A surface made of helices poses a mixed chemical problem: a binder must cover exposed leucines and isoleucines while accommodating the lysines, histidines and tyrosines among them. The target here, an F-box domain-containing protein from Bacteroidia, presents such a surface to an 83-residue minibinder with two helices. All structures and outcomes below are computed rather than measured, so real binding may differ.

Target sequence: MPTKGLKKYLKTLSTEELINHIVDLDRKYKQVQEHHEVYLASDLSKFIEKQKEIIKNEFFPIRGLPKMRLSVARKAISDAKKMEFPPEAMADLMLVYVETGVNFANDFGDNNESFYDSMEKMYRDALIFIHIEGLQEKFKESAWEIVEKANDTGWGFHETLSDFFFEYYS

Starting binder sequence: MNLEEYRALRAEVREQLIDAIVEYYEDLEEYPRMVEEAGTEEDEEAIEEFLDTLSIQFPYALNKAAKLVAVDEKIAELEAELN

Backbone model:
């Protein structure tokens, strides 16, 4: 059965019927179902560390050259949101994204505008999230450390991160 | 929250659930092809990572379904209060 039109079809269904589709998908491939059962018995800490590794591997892989697929690294963060990571873990993960980018820029020199825009946006989004969740004191030092690490990077990046920091920690 | 706010929440959660089902289904359909095409240790490692990703996505859909049920129950309670 082609998957096109699936969303349109699902929009016609009741809550119970949608749940039945989830159950059917869980049963579709036995090895997948068994993997879910083992995986769901695991501690959330395993998922947290996996997401950090996905981000870091894009920039600092064990083998080969950095792929630097920003969408892959950001997907690790959106997947964490789907898993409803605790606020502390979410803030930490968002800052890992920015810190990894800063470390990469320091080691390998200038990058394109899109790279710096992505890091700047995530840094600001992290600060907003930290303040909404009441985590200001917990992350103040690590958020500032990221700014300090960026002081030798490209034009405007350090100033932008610094401006964002003082917007939320003044 | 009032009844109108719960109805708006219901629409949002329902859309999130439907999107989660579609996304999981589309990813899940890659599994048999990956298994059929696997021939190296690297391919087997990629399958394990893929299974981990599915195992992250699946409980997200379950959580949205549970939230939708809870919202439906609250709406029913508030509607009963109006009668």
């Amino acid at each position: 059965m082609p998957t096109k039109g699936l969303k349109k079809y699902l929009k016609t269904l009741s809550t119970e019927e949608l749940i039945n589709h989830i159950v059917d998908l869980d049963r579709k491939y036995k090895q997948v179902q068994e993997h879910h059962e083992v995986y769901l018995a695991s501690d959330l800490s395993k998922f947290i560390e996996k997401q950090k590794e996905i981000i870091k591997n894009e920039f600092f892989p064990i083998r080969g050259l950095p792929k630097m697929r920003l969408s892959v690294a950001r997907k690790a963060i959106s997947d964490a949101k789907k898993m409803e990571f605790p606020p502390e873990a979410m803030a930490d993960l968002m800052l890992v994204y920015v810190e990894t980018g800063v470390n990469f820029a320091n080691d390998f020199g200038d990058n394109n505008e899109s790279f710096y825009d992505s890091m700047e946006k995530m840094y600001r989004d992290a600060l907003i999230f930290i303040h909404i969740e009441g985590l200001q004191e917990k992350f103040k030092e690590s958020a500032w450390e990221i700014v300090e690490k960026a002081n030798d990077t490209g034009w405007g990046f350090h100033e932008t991160l610094s401006d964002f920091f003082f917007e939320y920690y003044s | 929250m009032n009844l109108e706010e719960y109805r708006a929440l219901r629409a949002e959660v329902r859309e999130q659930l439907i999107d989660a089902i579609v996304e999981y289904y589309e990813d899940l359909e890659e599994y048999p092809r990956m298994v059929e095409e696997a021939g190296t240790e690297e391919d087997e490692e990629a399958i394990e990572e893929f299974l981990d990703t599915l195992s992250i996505q699946f409980p997200y859909a379950l959580n949205k379904a549970a939230k939708l049920v809870a919202v439906d129950e609250k709406i029913a309670e508030l509607e009963a209060e109006l009668n």

## Leu51 and Asp52

What happens with L51R and D52N on the binder's second helix? The variant ranks far worse than the starting design. Leu51 originally rests against the target's Val32 and His35, while Asp52 hydrogen-bonds to His35, touches Tyr39 and forms a salt bridge with Lys50. The variant cannot be placed reliably, but losing a nonpolar contact and a charge pair together is a plausible cause.

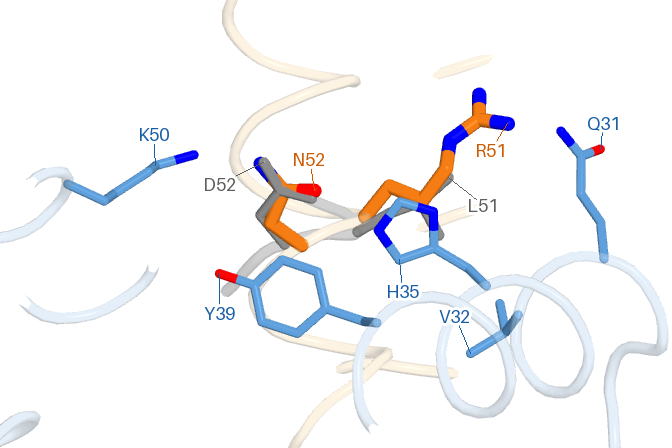
L51R and D52N are overlaid on the earlier pose, with old side chains gray, new ones orange and target residues, including Val32, His35 and Lys50, blue. Dashes in these pictures mark polar contacts in a single prediction; the text counts only contacts that most of the models share.

## Ile18

How does I18F fare on the first helix? Predicted affinity falls sharply. Ile18 nestles among the target's Leu10, Lys11 and Leu18. A rigid ring may be too bulky there, although the model gives no dependable arrangement to check.

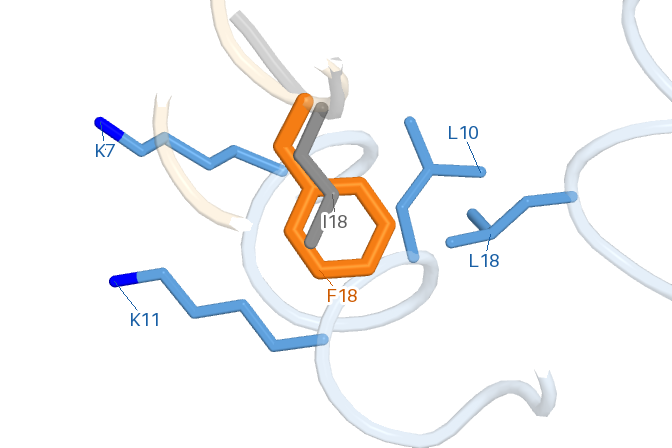
I18F is overlaid on the earlier pose beside target Leu10, Lys11 and Leu18.

## Tyr24

What does removing a hydroxyl with Y24F do? The ranking hardly moves, and the starting design remains the current lead. The ring keeps the target's Leu25 but trades His36, including a hydrogen bond, for Tyr29. The binder shifts, gaining packing along its first helix and losing salt bridges to target Lys28 and Lys82, changes that may offset each other.

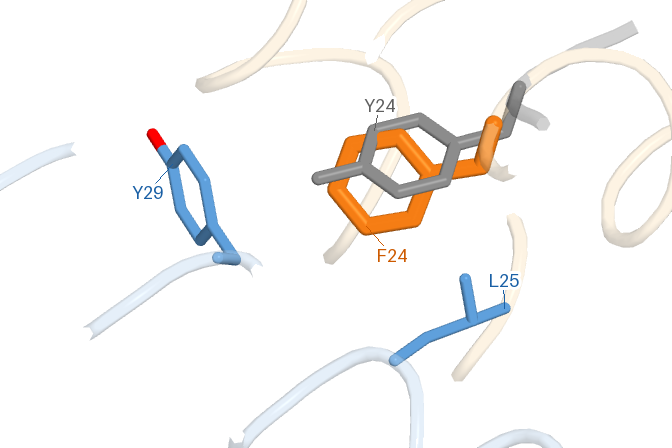
Y24F is shown by target Leu25 and Tyr29, with the old binder overlaid on the new pose.

## Tyr31 and Tyr60

What if two tyrosines change, through Y31H and Y60L? The pair ranks far worse. Tyr31 had lain against the target's Tyr29 and Val32 and hydrogen-bonded to Gln31, while Tyr60 met Lys82. Smaller side chains may cover these patches less well, but the new complex is too uncertain to tell.

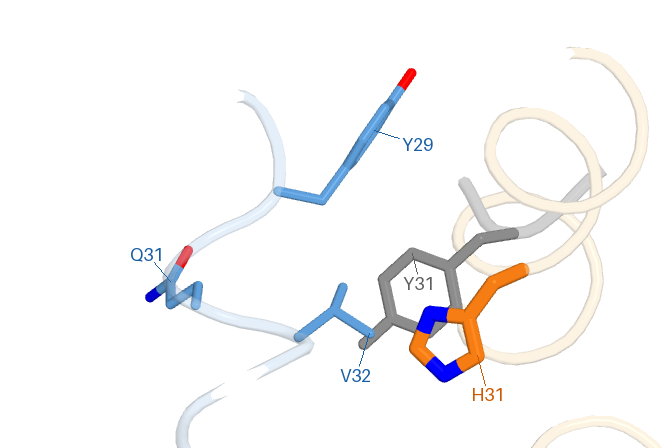
Y31H appears with target Tyr29, Gln31 and Val32.

## Tyr25 and Asn63

What comes of adding charges with Y25E and N63K? Predicted affinity rises, and this variant becomes the current lead. Glu25 keeps the tyrosine's contacts with target Leu6 and Leu25 and adds a hydrogen bond to His21. Asn63 only grazed the target's Glu84, whereas the longer Lys63 hydrogen-bonds to the backbone of Met83. Either new bond could contribute.

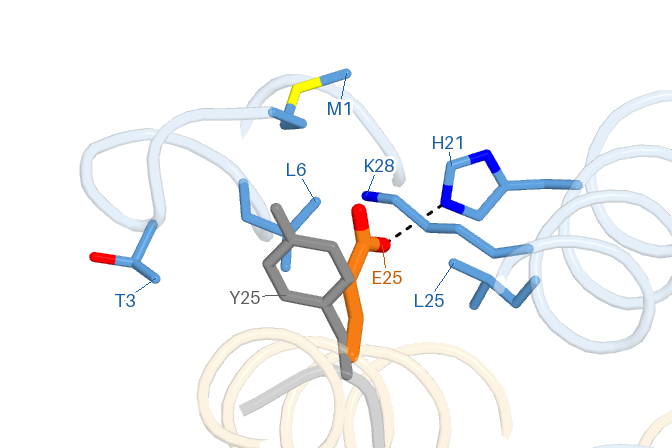
Y25E sits among target Leu6, His21 and Leu25.

## Leu28 and Ser55

How do L28I and S55L compare with the new lead? They rank far worse. Leu28 spanned the target's Leu25, Tyr29 and Val32, but isoleucine, branching nearer the backbone, reaches only Tyr29. Leu55 lies against target His35, His36 and Tyr39 but cannot make serine's hydrogen bond to His36, and the binder's Tyr24 loses its bond to that histidine too. Both thinner packing and an unpartnered histidine may hurt.

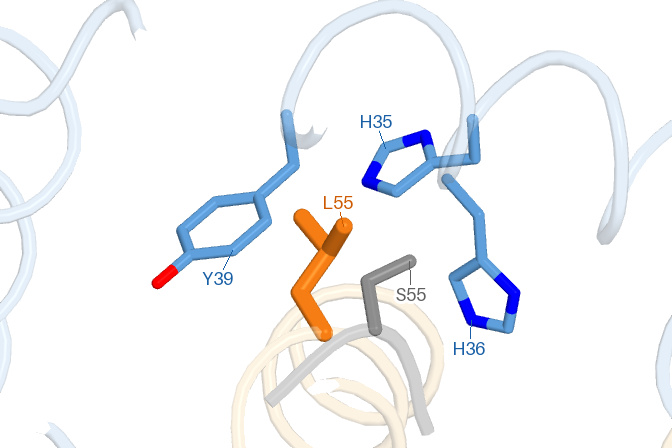
S55L faces target His35, His36 and Tyr39.

## Glu25

Does neutralizing a charge with E25Q matter? Predicted affinity is essentially unchanged, so the current lead keeps glutamate. Glutamine makes the same contacts with target Leu6 and Leu25 and the same hydrogen bond to His21, suggesting that the charge is dispensable.

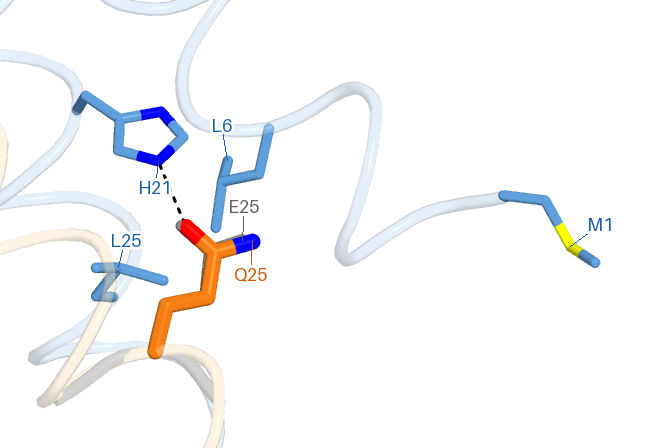
E25Q is drawn with target Leu6, His21 and Leu25.

## Glu25 and Asp72

What about E25P together with D72F? Predicted affinity falls steeply, and no trustworthy pose emerges. Neither replacement can supply the earlier side-chain hydrogen bonds, from Glu25 to target His21 and from Asp72 to target Thr15. Proline may also distort the first helix at this point.

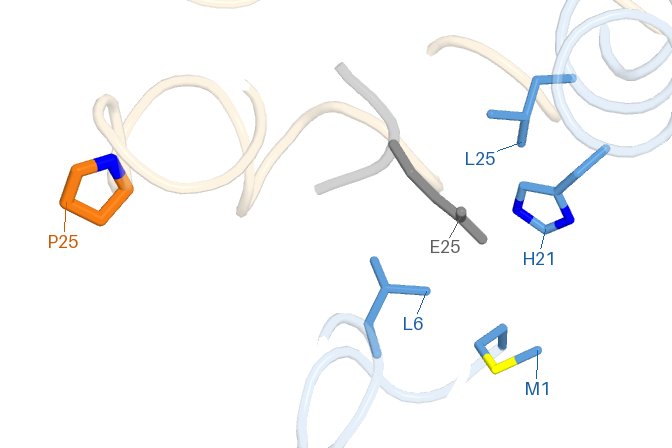
E25P is overlaid on the earlier pose near target Leu6, His21 and Leu25.

## Glu48

Where does E48T leave the design? It ranks about level and is not adopted. Glutamate and threonine both only brush the target's His35, so there appears to be little to gain or lose.

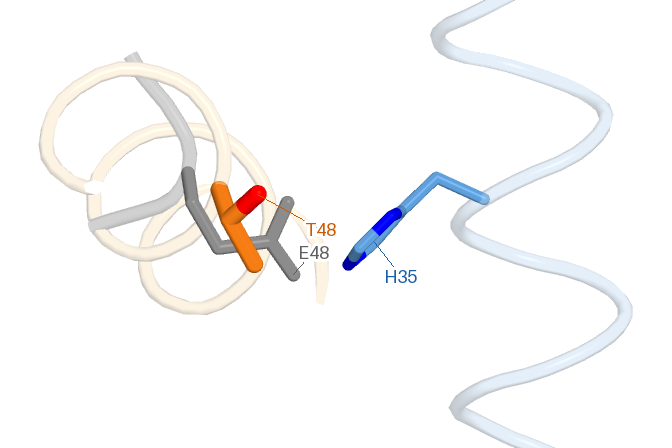
E48T is shown beside target His35.

## Leu51 and Ser55

What follows from L51E and S55Q? The variant ranks worse. Glu51 gives up leucine's packing against target Val32 and His35, and Gln55 leaves His36 and Tyr39 to hydrogen-bond with Tyr29. The binder shifts, and its Tyr24 also parts from target His36. A charge at 51 or a longer side chain at 55 may fit the original arrangement poorly.

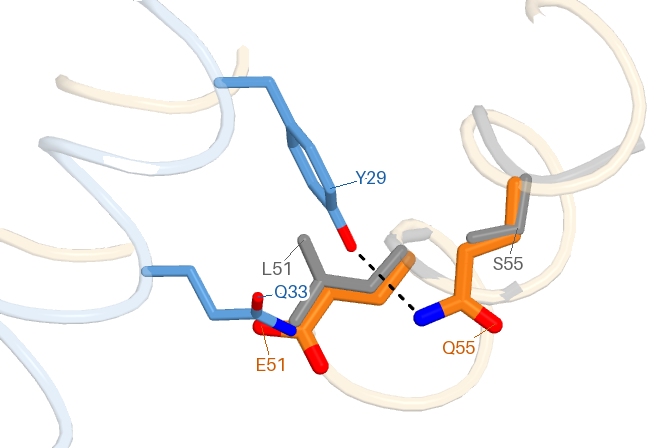
S55Q and L51E appear by target Tyr29 and Gln33, with the old binder overlaid on the new pose.

## Pro59 and Tyr60

How does the second helix respond to P59F and Y60V? Predicted affinity rises, and both substitutions join the current lead. Pro59 touched only the target's Leu40, whereas Phe59 reaches a hydrophobic cluster of Leu40, Leu44, Phe47 and Met83. Val60 retains the contact with target Lys82, and the binder's Glu45 and Glu49 gain salt bridges to Arg63 and Lys50. Filling the cluster while removing a helical proline is an attractive explanation, though neither substitution is tested alone.

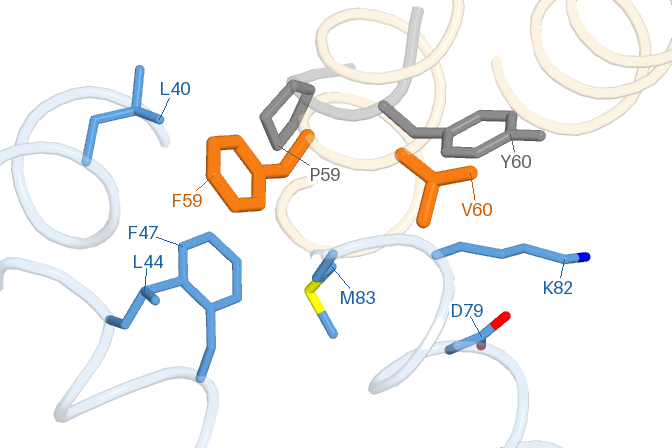
P59F and Y60V face target Leu40, Leu44, Phe47, Lys82 and Met83.

## Val22 and Asp52

What is the effect of V22A with D52E? This combination ranks worse. Ala22 still meets the target's Leu6 and Lys7, with a smaller side chain. Glu52 keeps touching target Tyr39 but loses aspartate's hydrogen bonds to His35 and Tyr39 and its salt bridge to Lys50. The extra methylene may misplace the carboxylate, although the alanine could share the blame.

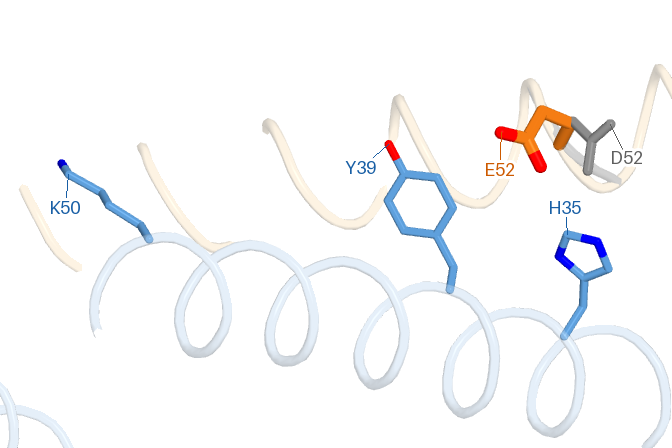
D52E is drawn with target His35, Tyr39 and Lys50.

## Pro32

What does P32A do in the first helix? Predicted affinity falls. Alanine usually suits a helix better than proline, and both touch the target's Tyr29, so the contacts leave this loss unexplained.

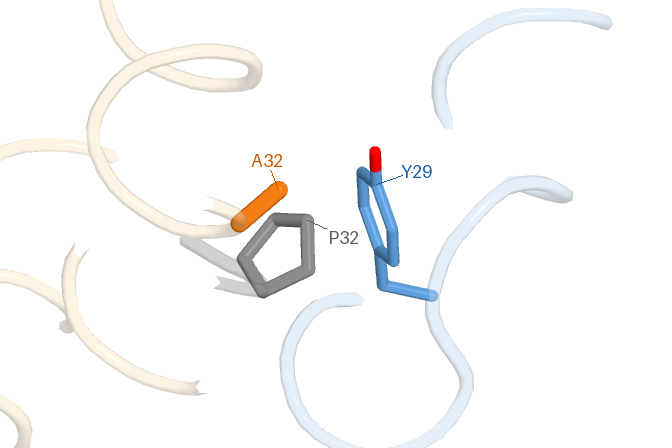
P32A sits next to target Tyr29.

## Lys64

How does the charge reversal K64E turn out? It ranks far worse. Both side chains lie against the target's Lys82, and glutamate forms no salt bridge with it. Elsewhere, binder Asp52 loses its hydrogen bond to Tyr39 and binder Phe59 loses Leu44. These changes hint at an indirect effect but do not clearly explain its size.

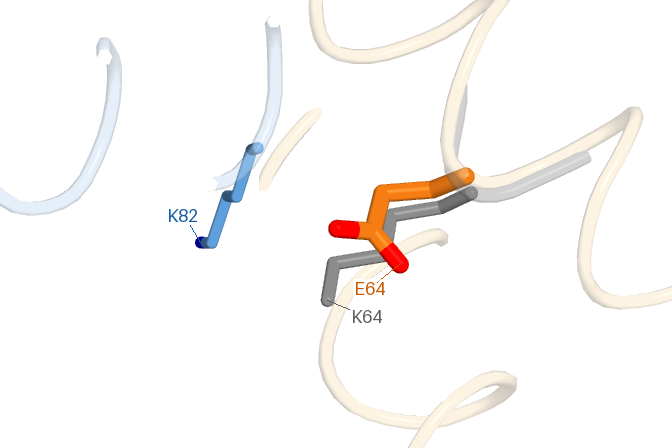
K64E is shown with target Lys82.

## Glu25 and Tyr31

What happens when E25Q is paired with Y31H? Predicted affinity falls a long way. Yet Gln25 preserves glutamate's contacts, and His31, like tyrosine, touches target Tyr29, Gln31 and Val32 and hydrogen-bonds to Gln31. Because E25Q alone was neutral in an earlier lead, suspicion rests on the smaller, more polar histidine, though the contacts reveal no cause.

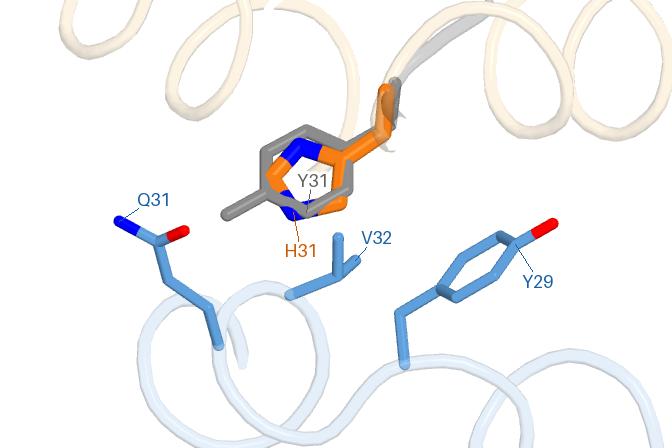
Y31H lies alongside target Tyr29, Gln31 and Val32.

## Glu15 and Asp72

How do E15D and D72V fare together? They rank worse. The shorter Asp15 loses glutamate's salt bridge to target Lys7. Val72 cannot make aspartate's hydrogen bond to target Thr15, and the binder's Arg10 loses its bond to that threonine as well. Any of these polar losses could matter.

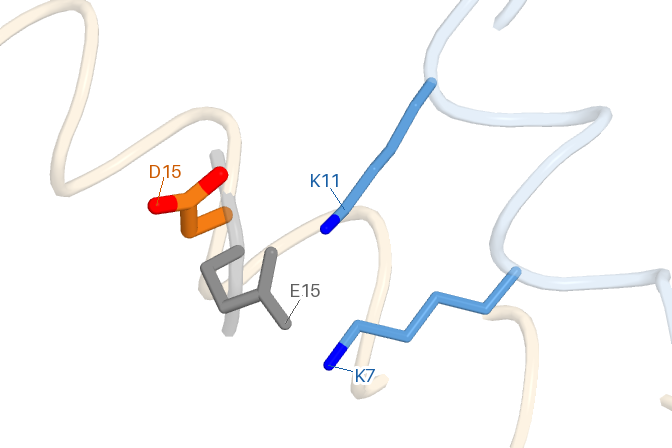
E15D appears near target Lys7 and Lys11.

## Ala70

What does A70E do on the second helix? Predicted affinity rises, and the substitution is carried forward. Neither alanine nor glutamate holds a steady contact with the target. Farther along the helix, binder Leu51, Asp52 and Ser55 gain interactions with target His35, so the benefit may be indirect, by a route the contacts do not show.

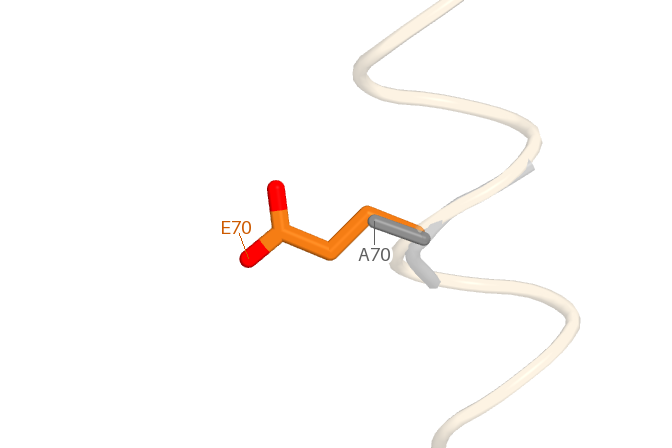
A70E is shown with no target residue close enough to draw.

## What this target wants

The best design overall carries Y25E, P59F, Y60V, N63K and A70E. It ranks far better than the start, and its interface is predicted with confidence.

Final binder sequence: MNLEEYRALRAEVREQLIDAIVEYEEDLEEYPRMVEEAGTEEDEEAIEEFLDTLSIQFFVALKKAAKLVEVDEKIAELEAELN

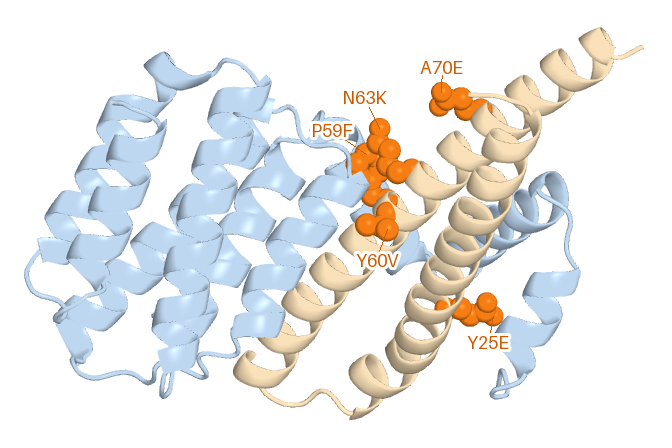
The final complex has the target in pale blue, the binder in pale orange and the substituted side chains as orange spheres.

On the binder's first helix, the predictions favor an aliphatic face built from Ile18, Ile21, Val22 and Leu28, followed by Tyr31 and Pro32 against the target's Tyr29. Position 25 accepts glutamate or glutamine, either of which reaches target His21.

On the second helix, they favor leucine at 51, short polar Asp52 and Ser55 facing the target's histidines, and phenylalanine at 59 in the hydrophobic cluster, accompanied by Val60, Lys63 and Glu70. Binder Glu15 and Asp72 supply polar links to target Lys7 and Thr15. Many of these preferences rest on paired substitutions, and Ile21 on its contacts alone.

The predictions disfavor phenylalanine at 18, alanine at 32 and glutamate at 64. Less directly, they argue against histidine at 31, proline at 25, charge at 51, longer side chains at 52 or 55, and nonpolar ones at 72.